Engineering a nanobody against a VOC family protein

The target was a VOC family protein from Actinomycetota, possibly a single domain of it: MELRIVRHTTRFDAACRFYGDVLGWPVTREWPAGDGQGRGRIFGYGDTARVELIEHTRQAEVSGLFLSVEHPDVATLHDTFAAAGVPILRGLADQPWGHRNLAVHDPTGLEVVFFQPL

The starting nanobody, numbered sequentially along its chain, was: QVQLVETGGGLVQAGGSLRLSCAASGNISGITSMGWFRQAPGKQRELVAAIVDDDTTHYADSVKGRFTISRDNTKGSVYLQMNSLKPEDTAVYYCAALVSDPGFLGKIYWGRGTQVTVSS

Predicted complex (target, then binder):
């Protein structure tokens, strides 16, 4: 059983590099453009969570929504984002609720918070 | 696996220059970014400069205008030209490579580091 977050984007290649190359999430499904639809790619996080990217000619802004993603080593992820040239929205912080976190925007403008329970 | 070897560190007087080199070996076809980090005693490791596959470069604010990252036409070799060196540039400099293919996505590899010491 899967939960998919589906994002239509004008930045398909950049978004795929972020989830695939930078984050290292495996591709679970992909398809070419055809039949009046843009190309698509699905990235897996764990057994059930998925981010699905679909190429479109328009991209809506997102507000009031972000992804919150557990990562076992947020400090190493910070260095990975720096090496990949991904701007850090909020740097590493140890929060009062016991998480170390950071935040970036993905290439589609979606905020992604990475957290590590301490 | 990717192995990284740094060369070109040493002692230099303030205002001087050094050129660091890094060579990657092993399965280098999946490298998507290379760069330099540094760590001074008692400080956290920080990005100095990075160059990604499309030749886009990124620099720490503290080195902009003084340091230049470059690479050869082939993947696996990266250079850091450091000009107008200051005592605060004293650190161990680490080469880093971000690898996405084959078989590993989003993995960072580190060199052993090379010491740079800038005397006043």
């Amino acid at each position: 059983m899967e939960l998919r977050i589906v994002r239509h984007t004008t930045r398909f290649d950049a978004a795929c590099r972020f989830y695939g190359d930078v984050l290292g999430w495996p591709v679970t499904r992909e398809w070419p453009a055809g039949d009046g639809q843009g190309r698509g790619r699905i990235f897996g996080y764990g057994d059930t969570a998925r981010v699905e990217l679909i190429e479109h000619t328009r991209q809506a802004e997102v507000s009031g929504l972000f992804l919150s993603v557990e990562h076992p080593d947020v400090a190493t992820l910070h260095d990975t984002f720096a090496a990949a040239g991904v701007p850090i929205l909020r740097g590493l912080a140890d929060q009062p609720w016991g998480h170390r976190n950071l935040a970036v925007h993905d290439p589609t403008g979606l905020e992604v918070v990475f957290f590590q329970p301490l | 696996q990717v192995q990284l070897v740094e060369t070109g560190g040493g002692l230099v007087q303030a205002g001087g220059s050094l050129r660091l080199s890094c060579a990657a070996s092993g399965n280098i076809s999946g490298i998507t970014s290379m760069g330099w980090f540094r760590q001074a005693p008692g400080k956290q490791r920080e990005l100095v400069a990075a160059i990604v596959d499309d030749d886009t470069t990124h620099y720490a604010d503290s080195v902009k205008g003084r340091f230049t990252i470059s690479r050869d036409n082939t993947k696996g070799s990266v250079y850091l030209q450091m000009n107008s060196l200051k005592p605060e540039d004293t650190a161990v400099y680490y080469c880093a490579a971000l690898v996405s293919d084959p078989g590993f996505l989003g993995k960072i590899y580190w060199g052993r580091g090379t010491q740079v010491t800038v005397s006043s």

All structures and binding changes described here were computed, and none was observed in an experiment.

The first variant carried H58D in the binder's CDR2, and its predicted effect was negative. His58 had rested against target Gly85, a loop residue, but with aspartate the complex could not be modelled reliably. Glycine leaves the backbone exposed, and a short, charged side chain probably covered it less well than the histidine ring. The starting design remained the incumbent, the best design so far.

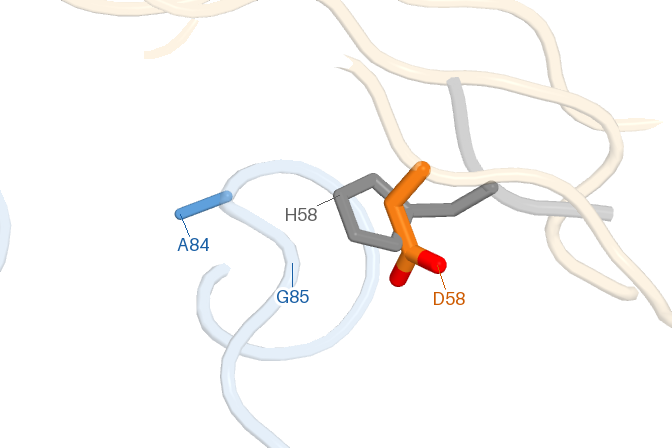
H58D near target Ala84 and Gly85, with the old side chain in gray, the new one in orange and the target's residues in blue. The close-ups each come from a single predicted structure, whose polar contacts are dashed; the discussion ignores those that don't recur across predictions.

With S33Y in CDR1, predicted affinity fell. Binder Ser33 had formed a hydrogen bond to the backbone of target Ala83, whereas the tyrosine variant had no dependable placement. Tyrosine also has a hydroxyl, but holds it at the far end of a ring, presumably too far out to make the same bond.

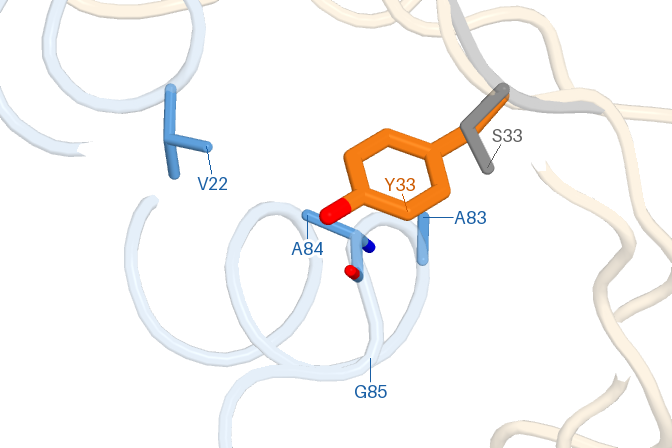
S33Y laid onto the earlier design's pose, beside target Val22, Ala83, Ala84 and Gly85.

The CDR3 edit I108M underperformed in silico. Binder Ile108 had lain against Asp79 on a target helix, and methionine left the binding mode uncertain. Although both side chains are hydrophobic, the flexible, unbranched methionine may have offered a less well-defined surface to the helix.

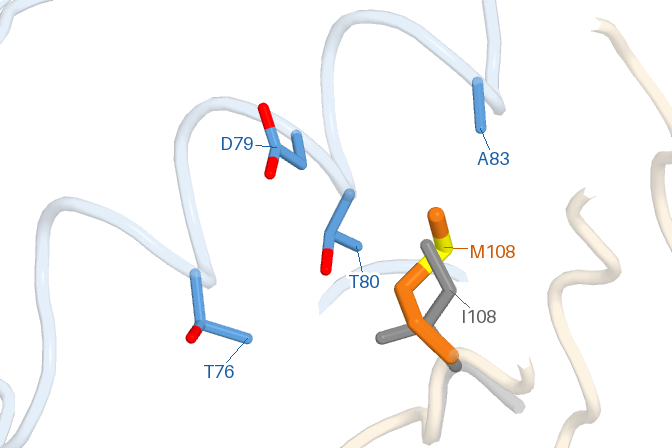
I108M with target Thr76, Asp79, Thr80 and Ala83.

L105I, also in CDR3, was predicted to be harmless but gave no advantage. Binder Leu105 had only grazed target Leu23 and Gly24, and isoleucine did likewise while also brushing His71. Contacts this light seemed indifferent to where the side chain branched. The incumbent kept its leucine.

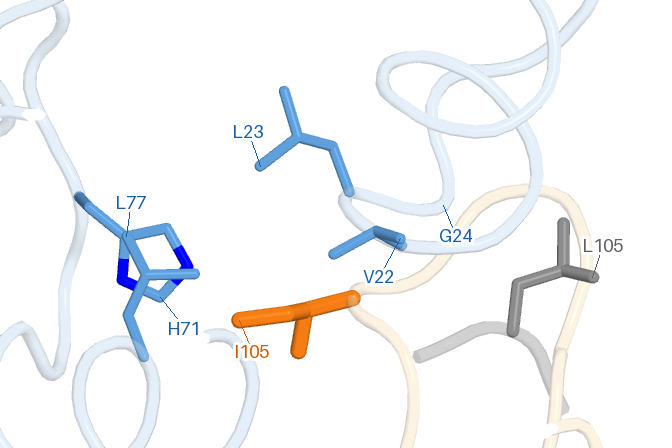
L105I near target Leu23, Gly24 and His71, with the old binder laid onto the new pose.

The G106F variant scored below the incumbent in the predictions. Gly106 of CDR3 had sat just within reach of target Val22, Leu23 and Gly24, and no convincing complex emerged with phenylalanine. A ring may have been too bulky where the binder's backbone ran near the target.

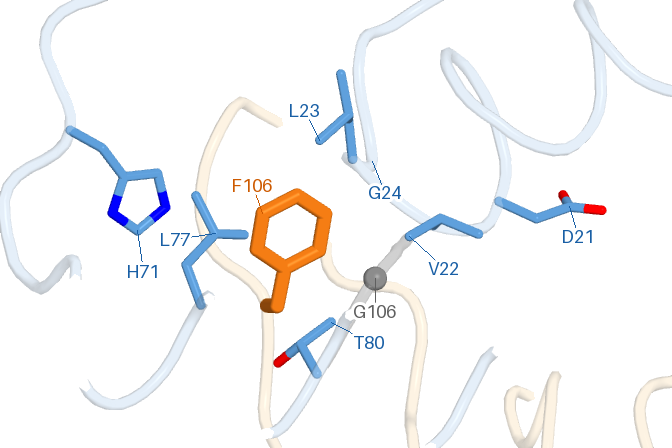
G106F among target Asp21, Val22, Leu23, Gly24 and Thr80.

I108N was predicted to be harmful. The contact between binder Ile108 and target Asp79 again gave way to an unresolved binding mode. An amide can in principle donate a hydrogen bond to aspartate, but the result suggested that isoleucine's nonpolar shape was more useful here.

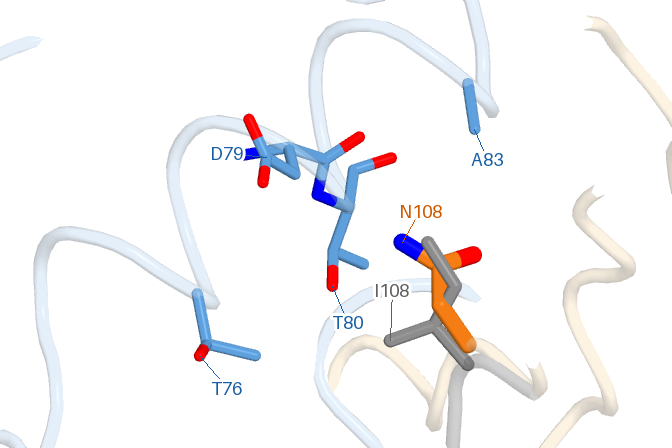
I108N laid onto the earlier design's pose, facing target Thr76, Asp79, Thr80 and Ala83.

Predicted affinity also fell with V52A in CDR2. Binder Val52 had nestled against target Ala84, and the alanine variant could not be placed with any certainty. Removing the valine's methyl groups probably left a gap that the small target side chain could not fill.

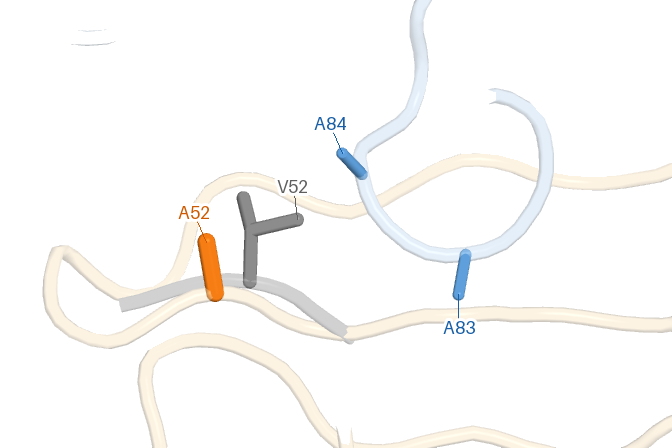
V52A opposite target Ala83 and Ala84.

For I108V, the predicted effect was negative. Valine retains the branching of isoleucine and is only one carbon smaller, yet the variant lacked a reliable pose in which to judge the contact with target Asp79. Taken with the methionine and asparagine results, this suggested that binder position 108 needed length, branching and nonpolar character together.

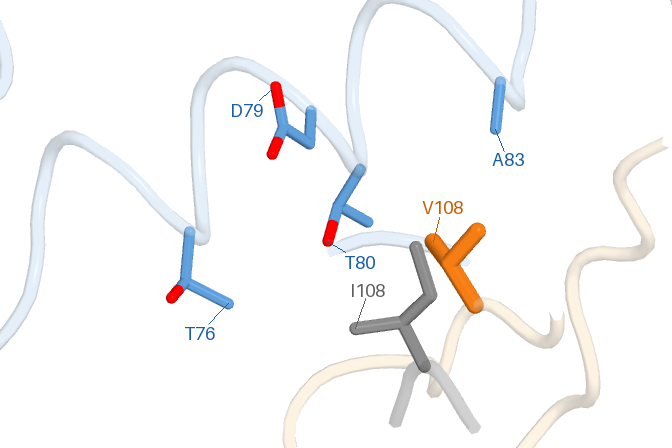
I108V alongside target Thr76, Asp79, Thr80 and Ala83.

S100A in CDR3 outperformed the incumbent in silico. Binder Ser100 had hydrogen-bonded to target Asp21, while alanine simply leaned against that residue. Elsewhere, binder Asp54 gained a salt bridge with target Arg17, His58 gained a hydrogen bond to the backbone of target Gly85, and Leu105 settled against target Leu23. Binder Phe37, Ala50 and Val52 drew back from target Asp79, Ala83 and Ala84, respectively. Giving up the serine's bond may have let the nanobody shift to a better overall fit. This variant became the incumbent.

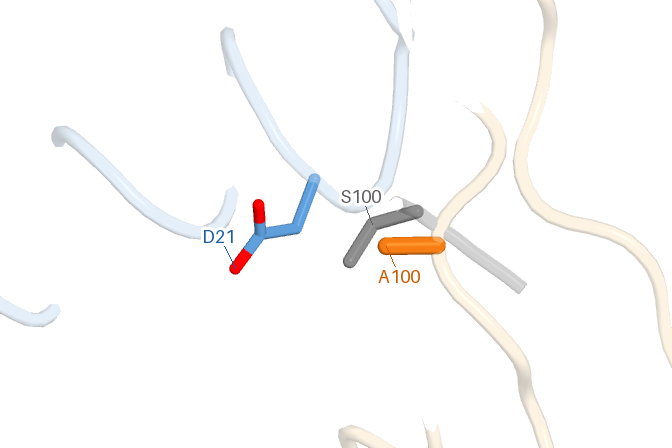
S100A next to target Asp21.

With L98I in CDR3, predicted affinity fell sharply. Binder Leu98 had fitted against Thr80 and Ala84, one turn apart on the target helix, and isoleucine yielded no trustworthy complex. The two side chains have the same composition, so the likely cause was shape: isoleucine branches nearer the backbone and may not have spanned the same patch.

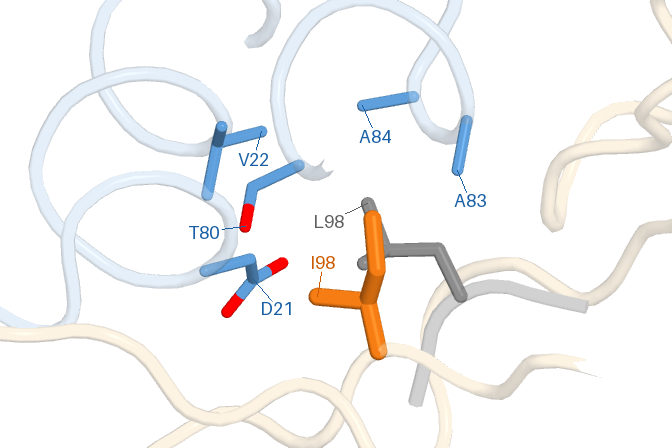
L98I with target Asp21, Val22, Thr80, Ala83 and Ala84.

The CDR3 edit F104Y scored far below the incumbent in the predictions. Binder Phe104 had made only glancing contact with target Leu23 and Gly24, yet adding a hydroxyl left the pose in doubt. Those faint contacts did not explain so large a loss.

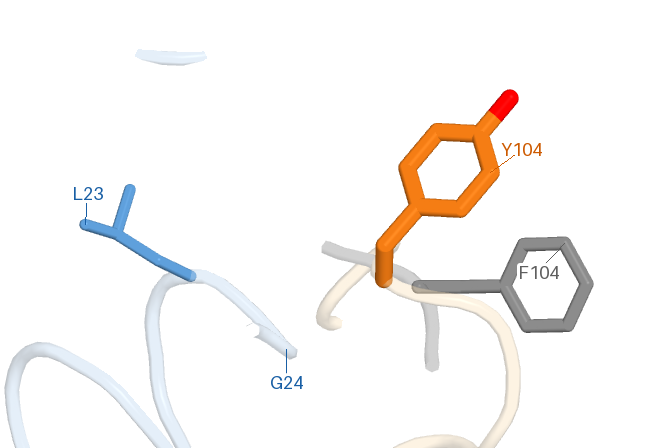
F104Y laid onto the earlier design's pose, near target Leu23 and Gly24.

A50I in CDR2 had a strongly positive predicted effect. Binder Ala50 had scarcely reached target Ala82, Ala83 and Gly85, whereas isoleucine pressed against Ala83 and Gly85. Framework Leu47 of the binder lost its contact with target Ala82, evidently at an acceptable cost. Alanine and glycine project very little from a surface, so the larger hydrophobic side chain probably filled space that had been empty. The edit was carried forward alongside S100A.

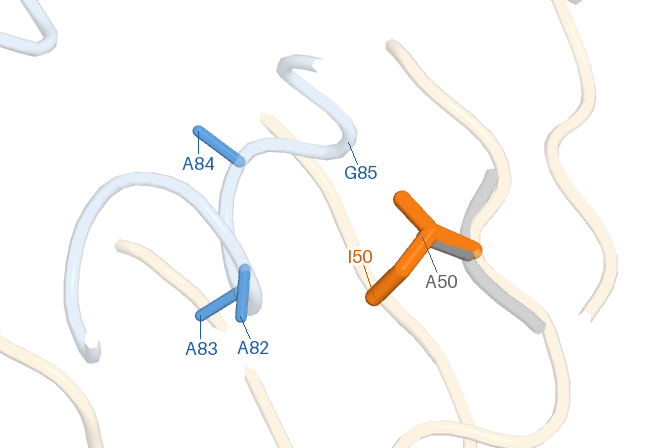
A50I facing target Ala82, Ala83, Ala84 and Gly85.

The H58R variant underperformed in silico. Binder His58 now lay against target Gly85 and Pro87, and arginine met the same residues, so the contacts alone did not account for the decline. Since aspartate had also fared worse, the compact ring may have suited this uncharged patch better than a charged side chain of either sign.

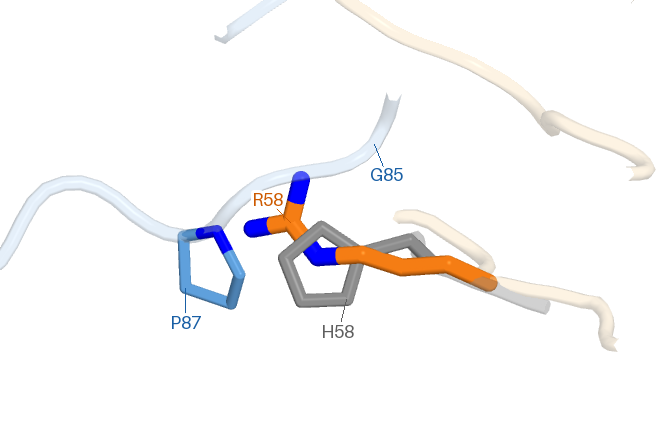
H58R beside target Gly85 and Pro87.

L105Y was predicted to be very harmful. In the incumbent, binder Leu105 had become lodged among target Leu23, Thr76, Leu77 and Thr80, and with tyrosine no stable placement was found. This largely nonpolar hollow probably could not take a long, rigid ring with a polar tip. Isoleucine had been tolerated, but at a stage when the position made only light contact.

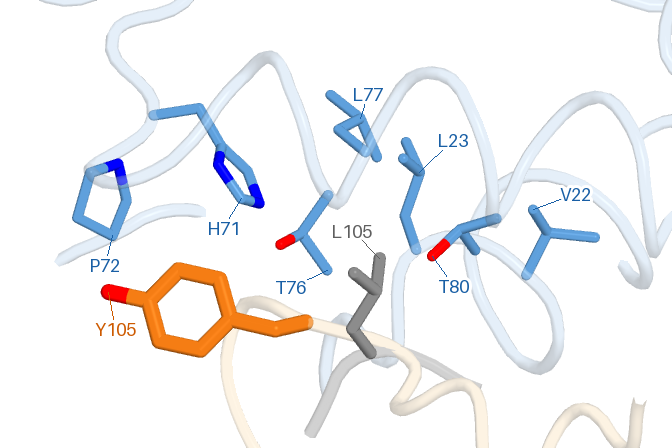
L105Y amid target Leu23, His71, Thr76, Leu77 and Thr80.

Predicted affinity fell steeply with S33I. Binder Ser33 had been hydrogen-bonded to the backbone of target Ala83 and in contact with Ala84, and the isoleucine variant could not be positioned reliably. Isoleucine has no hydroxyl to make that bond and takes more room. Together with the tyrosine result, this pointed to a need for a small hydrogen-bond donor.

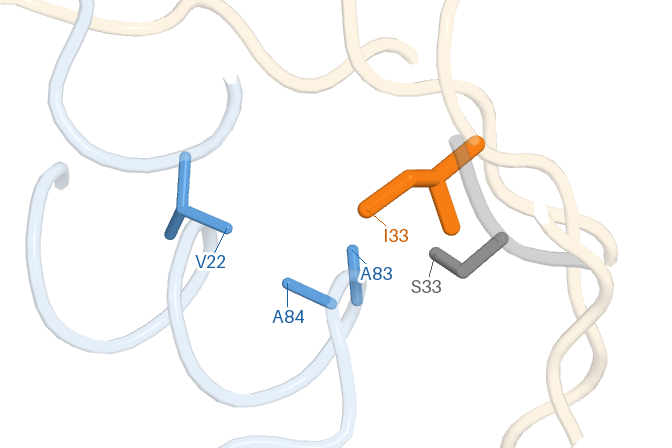
S33I with target Val22, Ala83 and Ala84.

F104K was predicted to be helpful. Like the phenylalanine before it, binder Lys104 only skimmed target Leu23 and Gly24, and neighboring Gly103 lost a backbone hydrogen bond with target Gly24. The contacts therefore did not explain the gain. A flexible, charged side chain may suit a peripheral position better than either aromatic ring, although that remained conjecture. The variant replaced the incumbent.

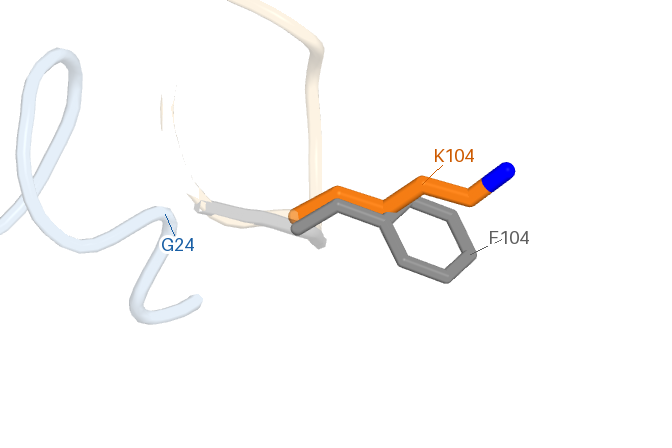
F104K near target Gly24.

With D55G in CDR2, predicted affinity rose. Neither aspartate nor glycine at this position held a lasting contact with the target. However, binder Asp54 lost both its packing and its salt bridge with target Arg17, and Thr32 of CDR1 gained a hydrogen bond to that arginine. Glycine permits backbone angles that other residues disfavor, so the benefit may have come indirectly from a relaxed CDR2 turn. The edit joined the incumbent.

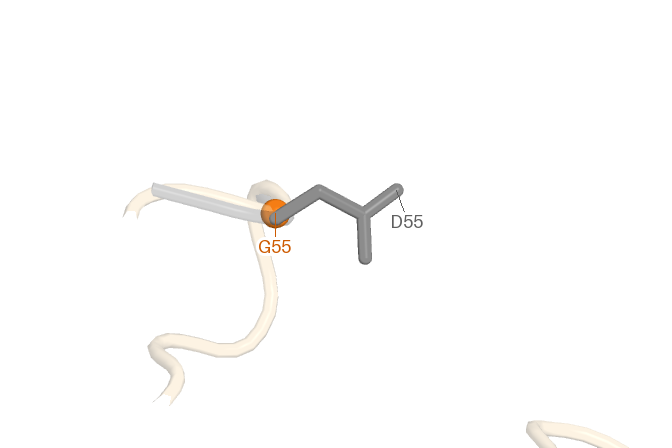
D55G, with no target residue close enough to be drawn.

G106R had a strongly negative predicted effect. Binder Gly106 had by now formed a backbone-to-backbone hydrogen bond with target Val22. Arginine preserved it, lay against target Asp21 and Val22, and made a salt bridge with Asp21. Binder Phe37 and Leu47 regained target Asp79 and Ala82, respectively, and Leu105 added a backbone hydrogen bond with target Leu23. Against these gains, binder Thr32 and Val52 both lost hold of target Arg17, and Ile50 parted from target Gly85. The long side chain apparently shifted the nanobody, sacrificing more than its salt bridge was worth.

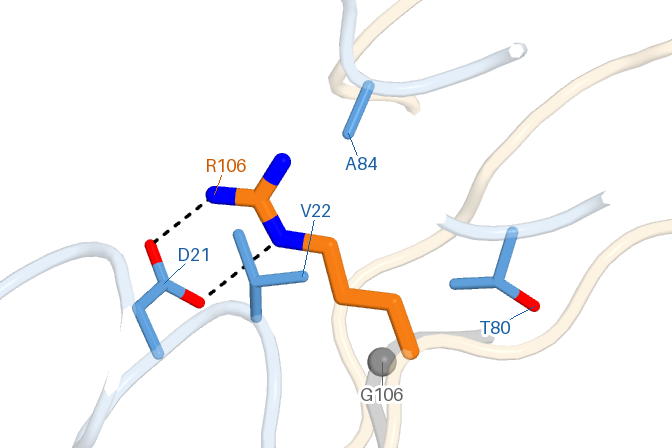
G106R with target Asp21, Val22, Thr80 and Ala84.

The G106A variant outperformed the incumbent in silico. Binder Ala106 kept the backbone hydrogen bond with target Val22 and added a nonpolar contact with the same residue. Given the losses with phenylalanine and arginine, the site appeared to have room for a methyl group but not for a large side chain. This edit was kept.

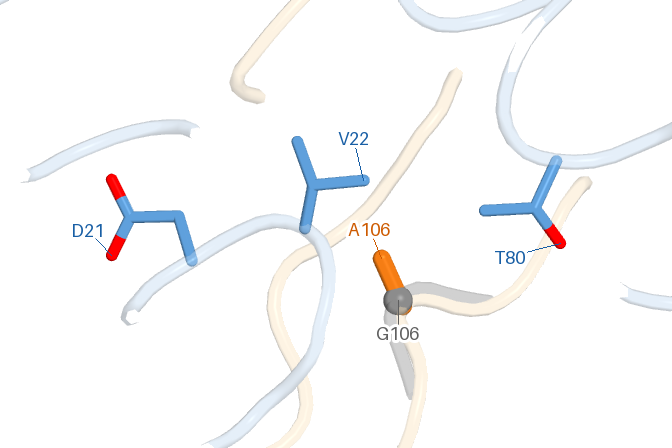
G106A beside target Asp21, Val22 and Thr80.

The best design overall thus combined A50I, D55G, S100A, F104K and G106A. It scored far above the starting nanobody in the predictions, and its interface was modelled with confidence.

Its sequence was: QVQLVETGGGLVQAGGSLRLSCAASGNISGITSMGWFRQAPGKQRELVAIIVDDGTTHYADSVKGRFTISRDNTKGSVYLQMNSLKPEDTAVYYCAALVADPGKLAKIYWGRGTQVTVSS

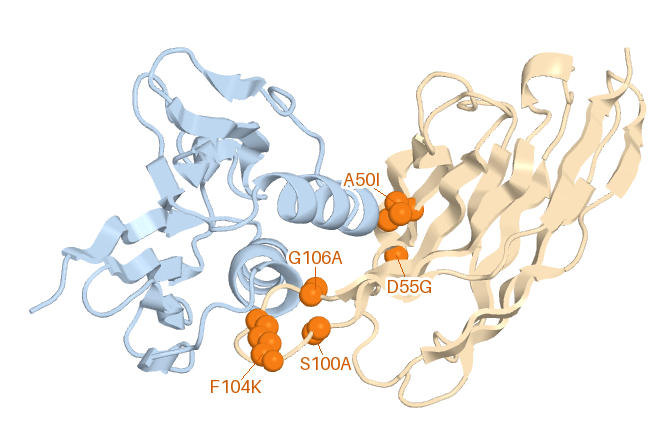
The whole final complex, with the target in pale blue, the binder in pale orange and the side chains that differ from the start as orange spheres.

Against this target, the predictions favored closely fitted hydrophobic side chains along the helix from Thr76 to Ala84. Binder Leu98 covered target Thr80, Ala83 and Ala84, and Ile108 covered Asp79, Thr80 and Ala83; even near relatives of these side chains were predicted to weaken binding. Binder Leu105 occupied the hollow formed by target Leu23, Thr76, Leu77 and Thr80, while framework Phe37 lay over target Ala82 and Ala83. At binder position 50, facing target Ala83 and Gly85, isoleucine was strongly preferred to alanine.

Elsewhere the predictions mostly favored small residues: binder Ser33 for its hydrogen bond to the backbone of target Ala83, Ala100 against target Asp21, and Ala106 against target Val22 with its backbone hydrogen bond intact. Binder Thr32 and Val52 engaged target Arg17. At the margins, histidine was preferred at binder position 58, lysine at 104 and glycine at 55. The changes to avoid, on the computed evidence, were bulk at positions 33 and 106, tyrosine at 104 or 105, a charged replacement at 58, and any trimming or reshaping of the hydrophobic residues at 52, 98 and 108. A new salt bridge was not worth having when it came at the expense of the wider fit.